# Fitting a nanobody to a FkbM methyltransferase domain

The target is a methyltransferase FkbM domain-containing protein from Verrucomicrobiota, and the sequence used here may be just one domain of it. The binding site combines an exposed strand, the loop that follows it and neighboring short helices. The binder is a 125-residue nanobody.

Target sequence: MRMTCVRGHHIWPAPLTQNSVVVDAGAHRGEFSAEIIRRFGCQCHLIEANPELAKNLTVAGAASITAAALGACDGRGTLHVSENLEAAGLFNASAATTGVEVETISLATLMERLGITEIDILKLDIEGAEFELFVSTPDDVLRRIGQITVEFHDFKLYFRGRGLFENARERLIALGFICCNMAFRTHGDVLFLNPGRTGLRLWQSFYARWFARCDAKLRKSLRGQR

Starting nanobody: QVQLVESGGGSVQAGGSLRLSCAASGSLLFYNYVGWFRQAPGKEREGVAALRIDDGSTYYADSVKGRFTVSLDNAKNTVYLQMNSLKPEDTALYYCAAIFNGRYNPYTSYSLVYWGQGTQVTVSA

Predicted starting complex, target first:
């Protein structure tokens, strides 16, 4: 079983084909999708909340580019971008950047809009919005995903993050996903595999389940009574 | 995204008090800040007060410091703005906001602000 790292995200490439559907949330300059297309030829849908980045996003062979913030619910928000954005900047009317209205979109609505029913890879690098996404996305939508590669931001943000990661992990495990934590001291590189959609062979499933179970037992023991 | 519904606006004479409420449809724990902005006629929207979710720190515009108090009731998922010693220049449309902060790279940060519909506050001389 050979995992590969693409722009800091681990994936399992064996089941990927040119017909595989990839959703790249937090696409930024499209570097993840560009490498996926170059290496595997997948149908990549790029999601970038910043309209200026999305407008100028040029990735050869991309299936679509959507200017929206992936999140819990459909709606609208105002995006402010700055070189040195502190809370004080939002309090001052003279902030250097102009706020722009952006669409916010749920995963279910995004899939409907794109005309896709399944996702082979969902890449999440959305700066802490991952947690609310995992709470809000319906079971039946999550079950249609083959792999979820995610950079959780529970250690870099003002969130009290230990419970948030465990809650997301436990929900996905209950849905049948196998959790592969590739960044041991943080949650900055986590891969969830859906055996029913990735074509994991029995020995690969046993390896992944054994490693995840062993790691979970070790961490529970190290938390003491807790 | 969280949905925010403001209430408690109205008319009051100078020196009076009002309490604004903002009910959130979901957990505010997923956000960095929650707070209040206002927009007076002919002016740009400005920050009034904010509360940092992770430690409860509060921030106020200089024009309202000492008169306004922002607070959060986690059990009700509701943020409040207590406005005392109101002045005619406090007349504005007041917006509740949930603020999500992120970073694109070491040099570029962003904030995504989710707005309520607003509630009118009018202070008569």
């Amino acid at each position: 079983m050979r995992m590969t790292c693409v722009r800091g995200h681990h994936i399992w490439p064996a089941p990927l084909t040119q017909n595989s559907v990839v959703v790249d949330a937090g696409a930024h300059r499209g570097e993840f999708s560009a490498e996926i297309i170059r290496r595997f030829g997948c149908q990549c849908h790029l999601i970038e909340a910043n309209p200026e980045l999305a407008k100028n996003l040029t990735v050869a062979g991309a299936a679509s580019i959507t200017a929206a913030a992936l999140g819990a619910c459909d709606g609208r928000g105002t995006l402010h971008v700055s070189e040195n954005l502190e809370a004080a900047g939002l309090f001052n009317a003279s902030a250097a950047t102009t706020g722009v209205e952006v669409e916010t979109i749920s995963l279910a609505t995004l899939m409907e809009r794109l005309g896709i029913t399944e996702i082979d890879i969902l890449k999440l690098d959305i700066e802490g919005a991952e947690f609310e996404l995992f709470v809000s996305t319906p079971d039946d939508v999550l079950r249609r995903i083959g792999q979820i590669t995610v950079e959780f931001h529970d250690f870099k943000l003002y969130f009290r993050g230990r419970g948030l990661f465990e809650n997301a992990r436990e929900r996905l495990i209950a849905l049948g996903f196998i959790c592969c934590n590739m960044a041991f001291r943080t949650h900055g590189d986590v891969l969830f595999l859906n055996p029913g959609r990735t074509g994991l062979r029995l020995w690969q499933s046993f390896y992944a389940r054994w490693f995840a179970r062993c790691d979970a037992k070790l961490r529970k023991s190290l938390r003491g009574q807790r | 995204q969280v949905q925010l519904v403001e209430s408690g606006g109205g008319s009051v004479q100078a020196g009076g008090s009002l309490r604004l409420s903002c009910a959130a449809s979901g957990s505010l724990l997923f956000y960095n800040y929650v707070g209040w902005f206002r927009q007076a006629p002919g002016k740009e929207r400005e920050g009034v007060a904010a509360l940092r979710i992770d430690d409860g720190s509060t921030y106020y515009a200089d024009s309202v410091k000492g008169r306004f108090t922002v607070s959060l009731d986690n059990a009700k998922n509701t943020v409040y703005l207590q406005m005392n010693s109101l002045k005619p220049e406090d007349t504005a449309l007041y917006y509740c906001a949930a603020i999500f902060n992120g970073r694109y790279n070491p040099y570029t940060s962003y904030s995504l602000v989710y707005w309520g519909q607003g509630t009118q506050v009018t202070v008569s001389a």

Every structure and every effect on binding described here comes from computation, not experiment. Residues are numbered sequentially along each chain, not by an antibody scheme.

At the start, binder CDR3 residues S109, S111 and V113 make backbone hydrogen bonds to target S82, H80 and T78, pairing along the strand. In CDR1, F30 rests against target F131, E132, V135 and L164, while Y31 hydrogen-bonds to target E132. In CDR2, A50 and Y59 meet target F91.

Each mutant is built on the best design so far, called the template, and compared with it. Mutations are always in the nanobody. They arrive in groups, so the reasons offered for each outcome are inferences.

## 1. L29Y, F30Y and Y104L

Under L29Y, F30Y and Y104L, predicted affinity for the target goes down. In CDR1, Y29 gains hydrogen bonds to target R162, and Y30 keeps the partners F30 had. In CDR3, however, Y104 touches target H28, N50, L53 and V81, whereas the smaller leucine reaches only V81. Binder R103 also ends up near the like charge of target K156. These costs may outweigh the CDR1 gains.

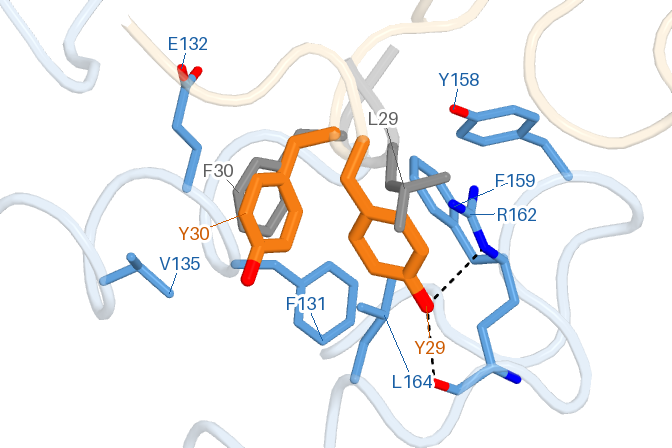
F30Y and L29Y beside target F131, E132, V135, R162 and L164, with old side chains gray, new ones orange and target residues blue. Each close-up shows one of several predicted models, with close polar atoms joined by dashes; the discussion ignores those that don't recur across predictions.

## 2. Y33P and Y107D

Our model suggests that Y33P with Y107D hinders recognition of the target. Proline at CDR1 position 33 trades target A87 for F91, but it also restricts the backbone and removes an amide hydrogen. In CDR3, Y107 only grazes target S82 and E83, and aspartate puts a negative charge near that glutamate. Either change could be responsible.

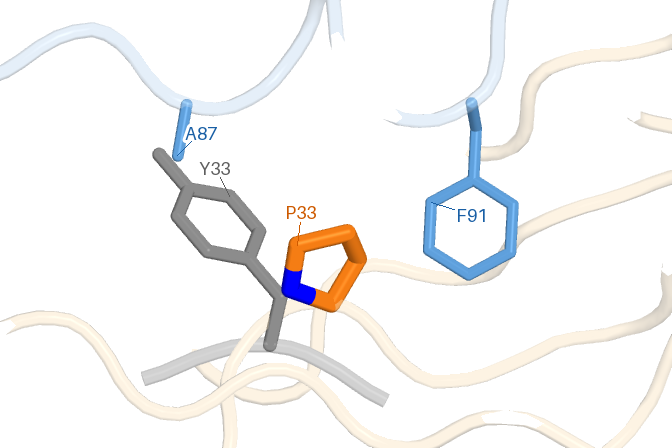
Y33P with target A87 and F91.

## 3. L112D and V113A

The predicted annotation for L112D with V113A is strongly affinity-reducing. The mutant cannot be placed reliably on the target, so only the old contacts guide us. L112 lies against target G77 and L79, a nonpolar surface where a carboxylate would be poorly accommodated. V113 bonds to target T78 through its backbone, which alanine could also do, although alanine favors strand structure less. The aspartate is the likelier problem.

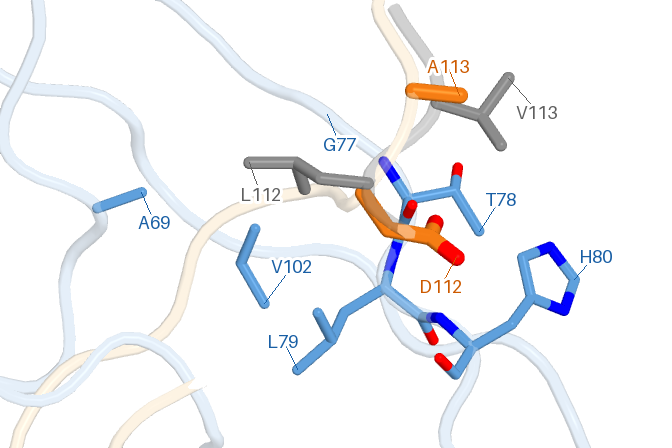
L112D and V113A laid onto the template's pose, with target G77, T78, L79 and H80.

## 4. Y33M and Y107R

Against the target, the Y33M and Y107R mutant is predicted to perform better than the template. Y33 touches only target A87, while the flexible, nonpolar methionine spreads across A87, A88 and F91. Binder I99 also gains target F91, and Y59 moves from F91 to A88. R107 makes only glancing contact, though its charge suits nearby target E83. Better filling of this hydrophobic patch is a plausible explanation. Both mutations enter the template.

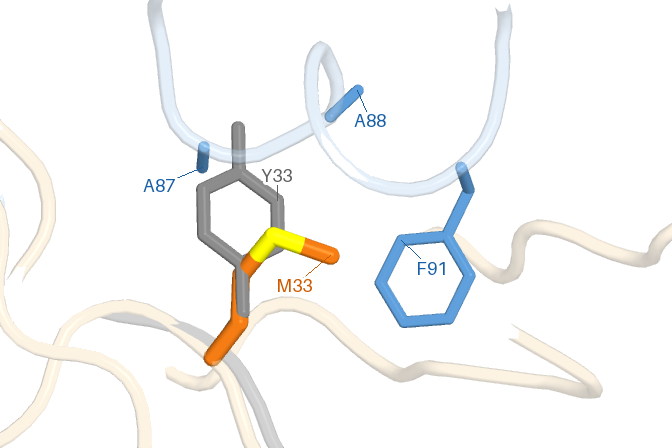
Y33M with target A87, A88 and F91.

## 5. N32I and Y104R

What N32I and Y104R do, basically, is reduce predicted binding sharply. I32 in CDR1 keeps the asparagine's contact with target Y158. R104 forms a salt bridge with target D125 and hydrogen-bonds to the backbone of G26 and D125, but it abandons N50, L53 and V81 and approaches positively charged K123. A charge in a recess must pay for shedding water, and these new bonds may not cover the cost.

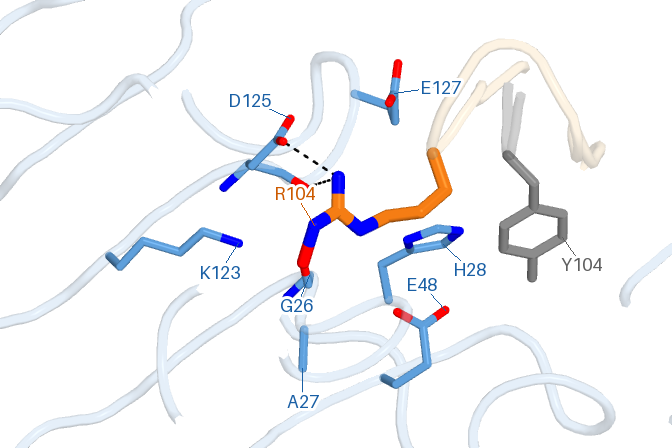
Y104R with target G26, H28, K123 and D125.

## 6. L29A and Y110T

Under L29A and Y110T, modelled affinity falls. In the current template, L29 hydrogen-bonds to target R162 through its backbone, and alanine preserves that bond. Y110 spans target L79 and V81 on the strand, but the short threonine reaches only V81. Binder Y104 loses V81 as well. Thinner packing along the strand probably explains the decline.

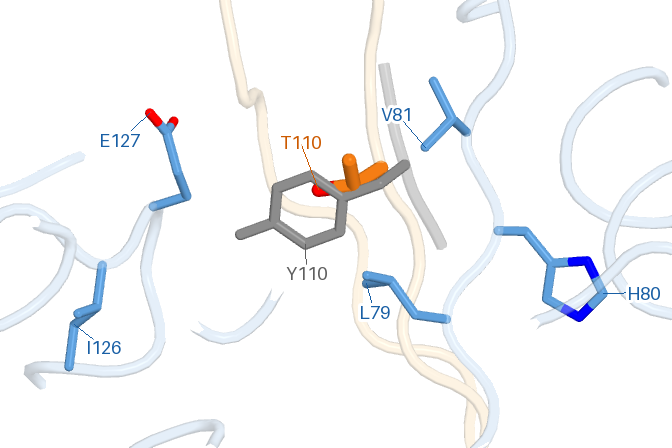
Y110T with target L79, H80, V81 and E127.

## 7. Y31H and I99T

Our model suggests that Y31H with I99T severely hinders recognition. No trustworthy complex emerges. In the template, Y31 lies against target E132 and hydrogen-bonds to it, which the shorter histidine may struggle to do. I99, at the base of CDR3, contacts target L90 and F91, a greasy pair less suited to threonine's hydroxyl. Two separate parts of the interface are altered, and we cannot tell which matters more.

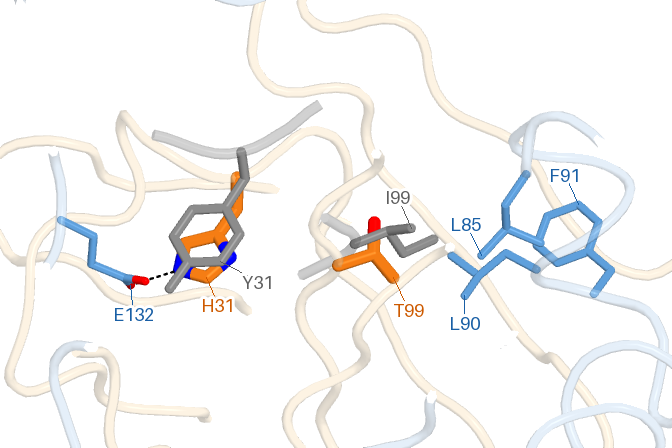
I99T and Y31H with target L90, F91 and E132.

## 8. M33Y, R103P and Y104V

M33Y, R103P and Y104V together earn a prediction of strongly affinity-reducing. Here too, the binding arrangement is uncertain. Y33 is tolerated in the starting design, so that reversion alone seems unlikely to explain so large a drop. R103 only brushes target E127, but proline could distort CDR3. Valine at 104 is too short to cover target H28, N50, L53 and V81 as tyrosine does.

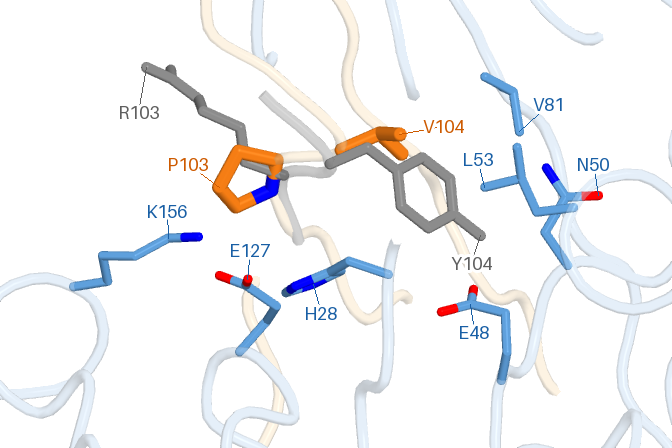
Y104V and R103P with target H28, N50, L53, V81 and E127.

## 9. F100L, T108I and S109G

The mutant carrying F100L, T108I and S109G is expected to outperform the template. The mutated side chains do not explain why. L100 keeps target A129 but gives up E127 and G128, I108 stays as peripheral as the threonine, and G109 retains the backbone bond to target S82.

The gains appear nearby: binder Y104 hydrogen-bonds to target N50, and R107 forms a salt bridge with target E83. CDR3 may be settling into a better position. All three mutations are carried forward.

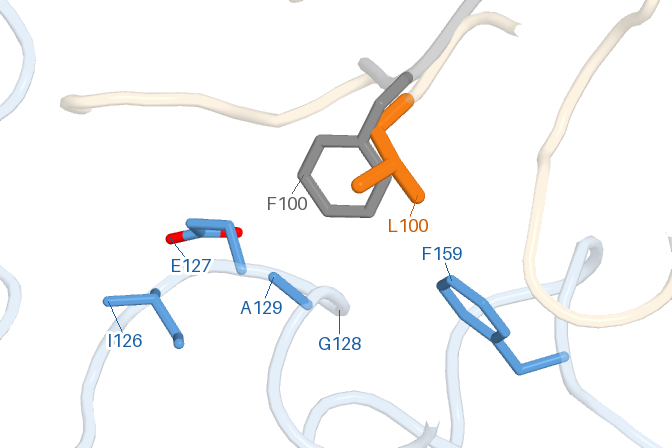
F100L with target E127, G128 and A129.

## 10. Y59R, N101P and R107Q

The combined effect of Y59R, N101P and R107Q is a large loss of predicted binding. Q107 has no stable target partner, giving up arginine's salt bridge with E83 and backbone bond with N84. P101 contacts target G128, K156 and L157, while R59 moves from target A88 to F91. The whole nanobody shifts, gaining contacts at target R160 while its F37 and I99 leave target F91. The new contacts apparently do not replace the lost ones.

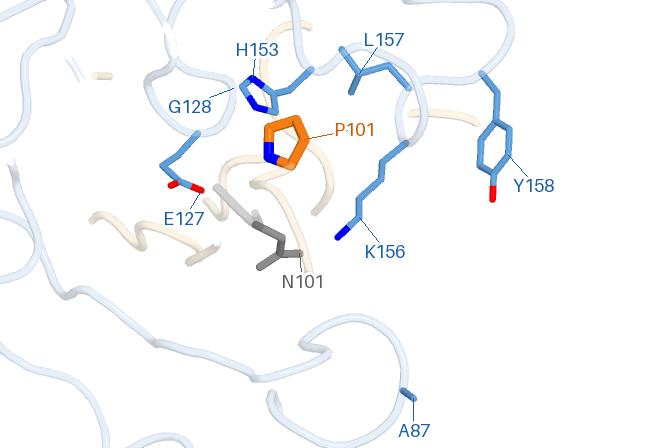
N101P with target G128, K156 and L157.

## 11. D54Y and V113L

Under D54Y and V113L, computed affinity holds about steady. CDR2 position 54 exchanges target Y158 for its neighbor L157. L113 keeps the backbone bond to target T78, as expected for a contact that does not use the side chain. Both positions appear to allow some variation, and the template stays as it is.

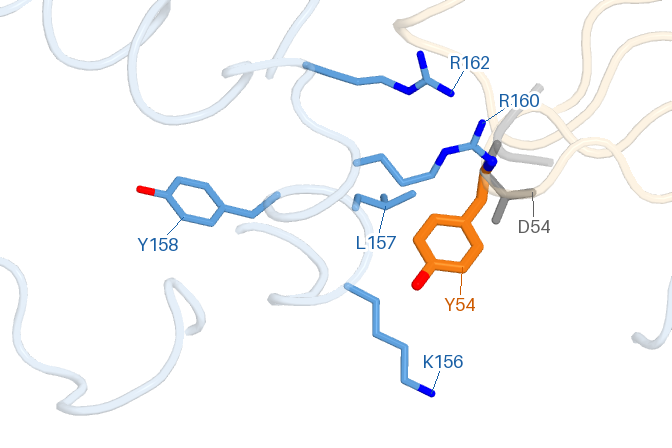
D54Y with target L157 and Y158.

## 12. L100R and G109S

Our model suggests that L100R with G109S has little effect on recognition. R100 keeps target A129, adds G128 and forms a salt bridge with E132. S109 keeps the backbone bond to target S82 and touches L85. These additions bring no clear benefit, perhaps because water competes well for the charged groups. The template retains L100 and G109.

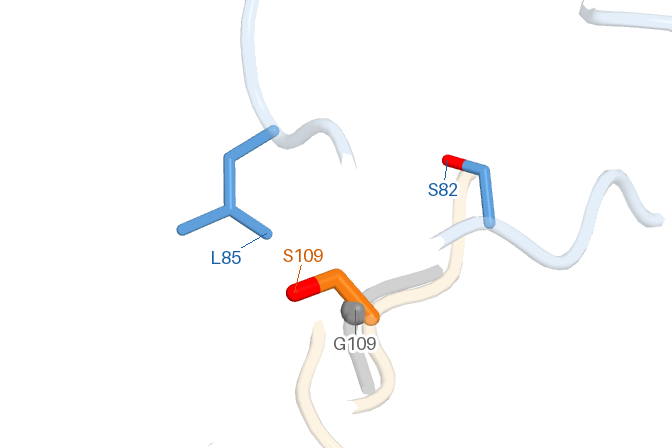
G109S with target S82 and L85.

## 13. Y59A and Y110Q

For Y59A with Y110Q, the predicted annotation is strongly affinity-reducing. Y110 now covers target L79, V81 and E127, but glutamine keeps only L79. A59 contacts target F91 instead of A88 as the nanobody repositions. Binder N32 and D54 lose target Y158, and F37 loses target F91. As in mutant 6, replacing the ring at 110 accompanies a decline, though removing Y59 may contribute.

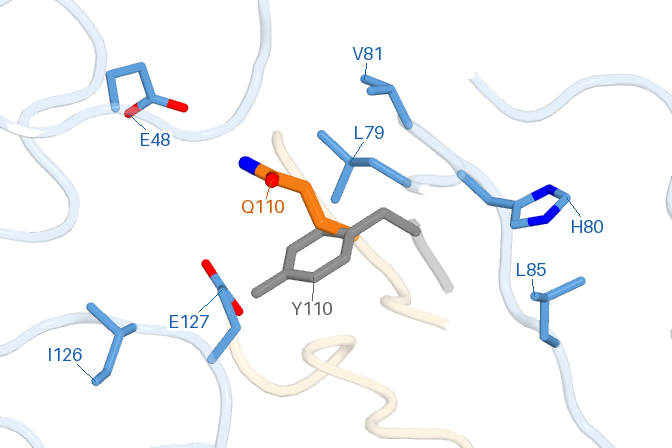
Y110Q with target L79, V81 and E127.

## 14. Y59W and Y104R

Against the target, the Y59W and Y104R mutant is predicted to perform worse than the template. W59 leaves target A88, lies against F91 and hydrogen-bonds to N92. R104 forms salt bridges with target E48, D125 and E127, yet again sits near K123 and loses N50, L53 and V81. The echo of mutant 5 suggests that this recess prefers tyrosine to arginine, despite its acidic residues.

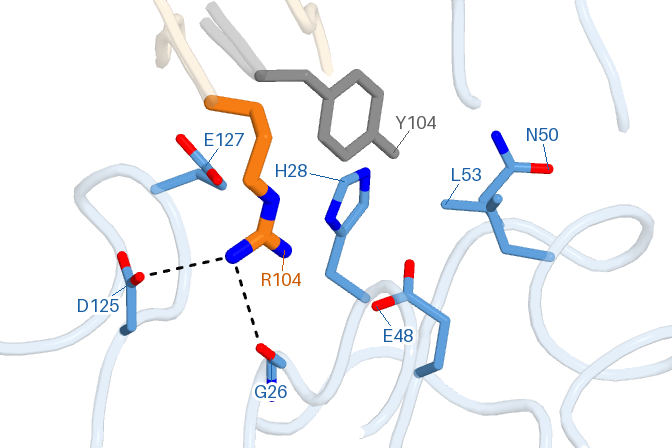
Y104R with target H28, E48, N50, L53, D125 and E127.

## 15. G109F and S111A

What G109F and S111A do, basically, is boost predicted binding. Both preserve their backbone bonds, to target S82 and H80 respectively. F109 adds contact with target L85, E86 and A87, and A111 meets target L90. Binder R103 also gains a hydrogen bond to the backbone of target L85.

There are losses, including binder Y104's contacts with target N50 and L53. Still, adding nonpolar cover while keeping the strand paired plausibly outweighs them. Both mutations are kept.

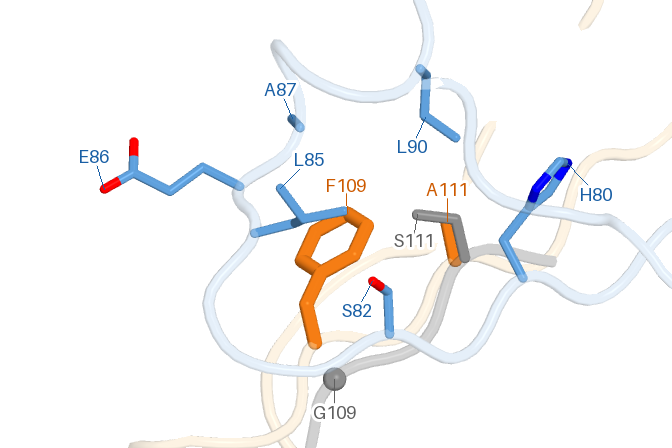
G109F and S111A with target H80, S82, L85, E86, A87 and L90.

## The final design

Mutant 15 is the best overall, with a confidently modelled interface and far better predicted binding than the start. It carries Y33M, F100L, Y107R, T108I, S109F and S111A.

Final nanobody: QVQLVESGGGSVQAGGSLRLSCAASGSLLFYNMVGWFRQAPGKEREGVAALRIDDGSTYYADSVKGRFTVSLDNAKNTVYLQMNSLKPEDTALYYCAAILNGRYNPRIFYALVYWGQGTQVTVSA

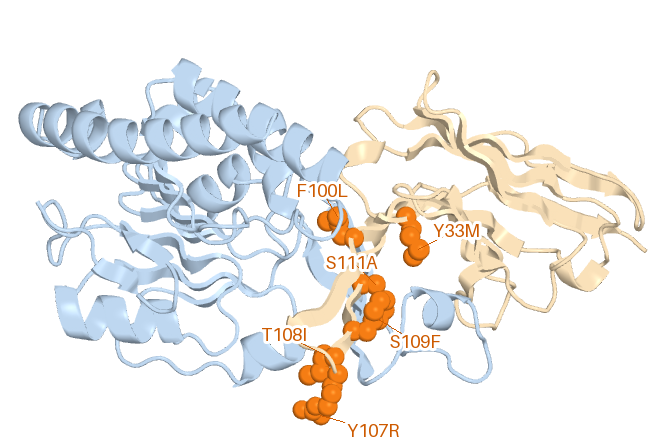
The final complex, with the target pale blue, the binder pale orange and side chains that differ from the start as orange spheres.

## What this target wants from a binder

The predictions favor a CDR3 that pairs with target S82, H80 and T78 through the backbone of positions 109, 111 and 113. Along this stretch they favor phenylalanine at 109, tyrosine at 110, alanine at 111 and leucine at 112. Binder M33, F37, Y59 and I99 add hydrophobic cover over target A87, A88, L90 and F91.

They also favor keeping Y104 beside target V81, R107 opposite target E83, and F30 and Y31 against the helix bearing target E132. Positions 54, 100 and 113 look more permissive.

The changes to avoid, going by the predictions, are a charge at 112, polar replacements at 99 or 110, arginine or smaller side chains at 104, and proline at 33, 101 or 103. Each appears only alongside other mutations, so these are leads rather than isolated effects. Overall, the predictions favor preserved strand pairing and close nonpolar fit, and an extra salt bridge is no guarantee of improvement.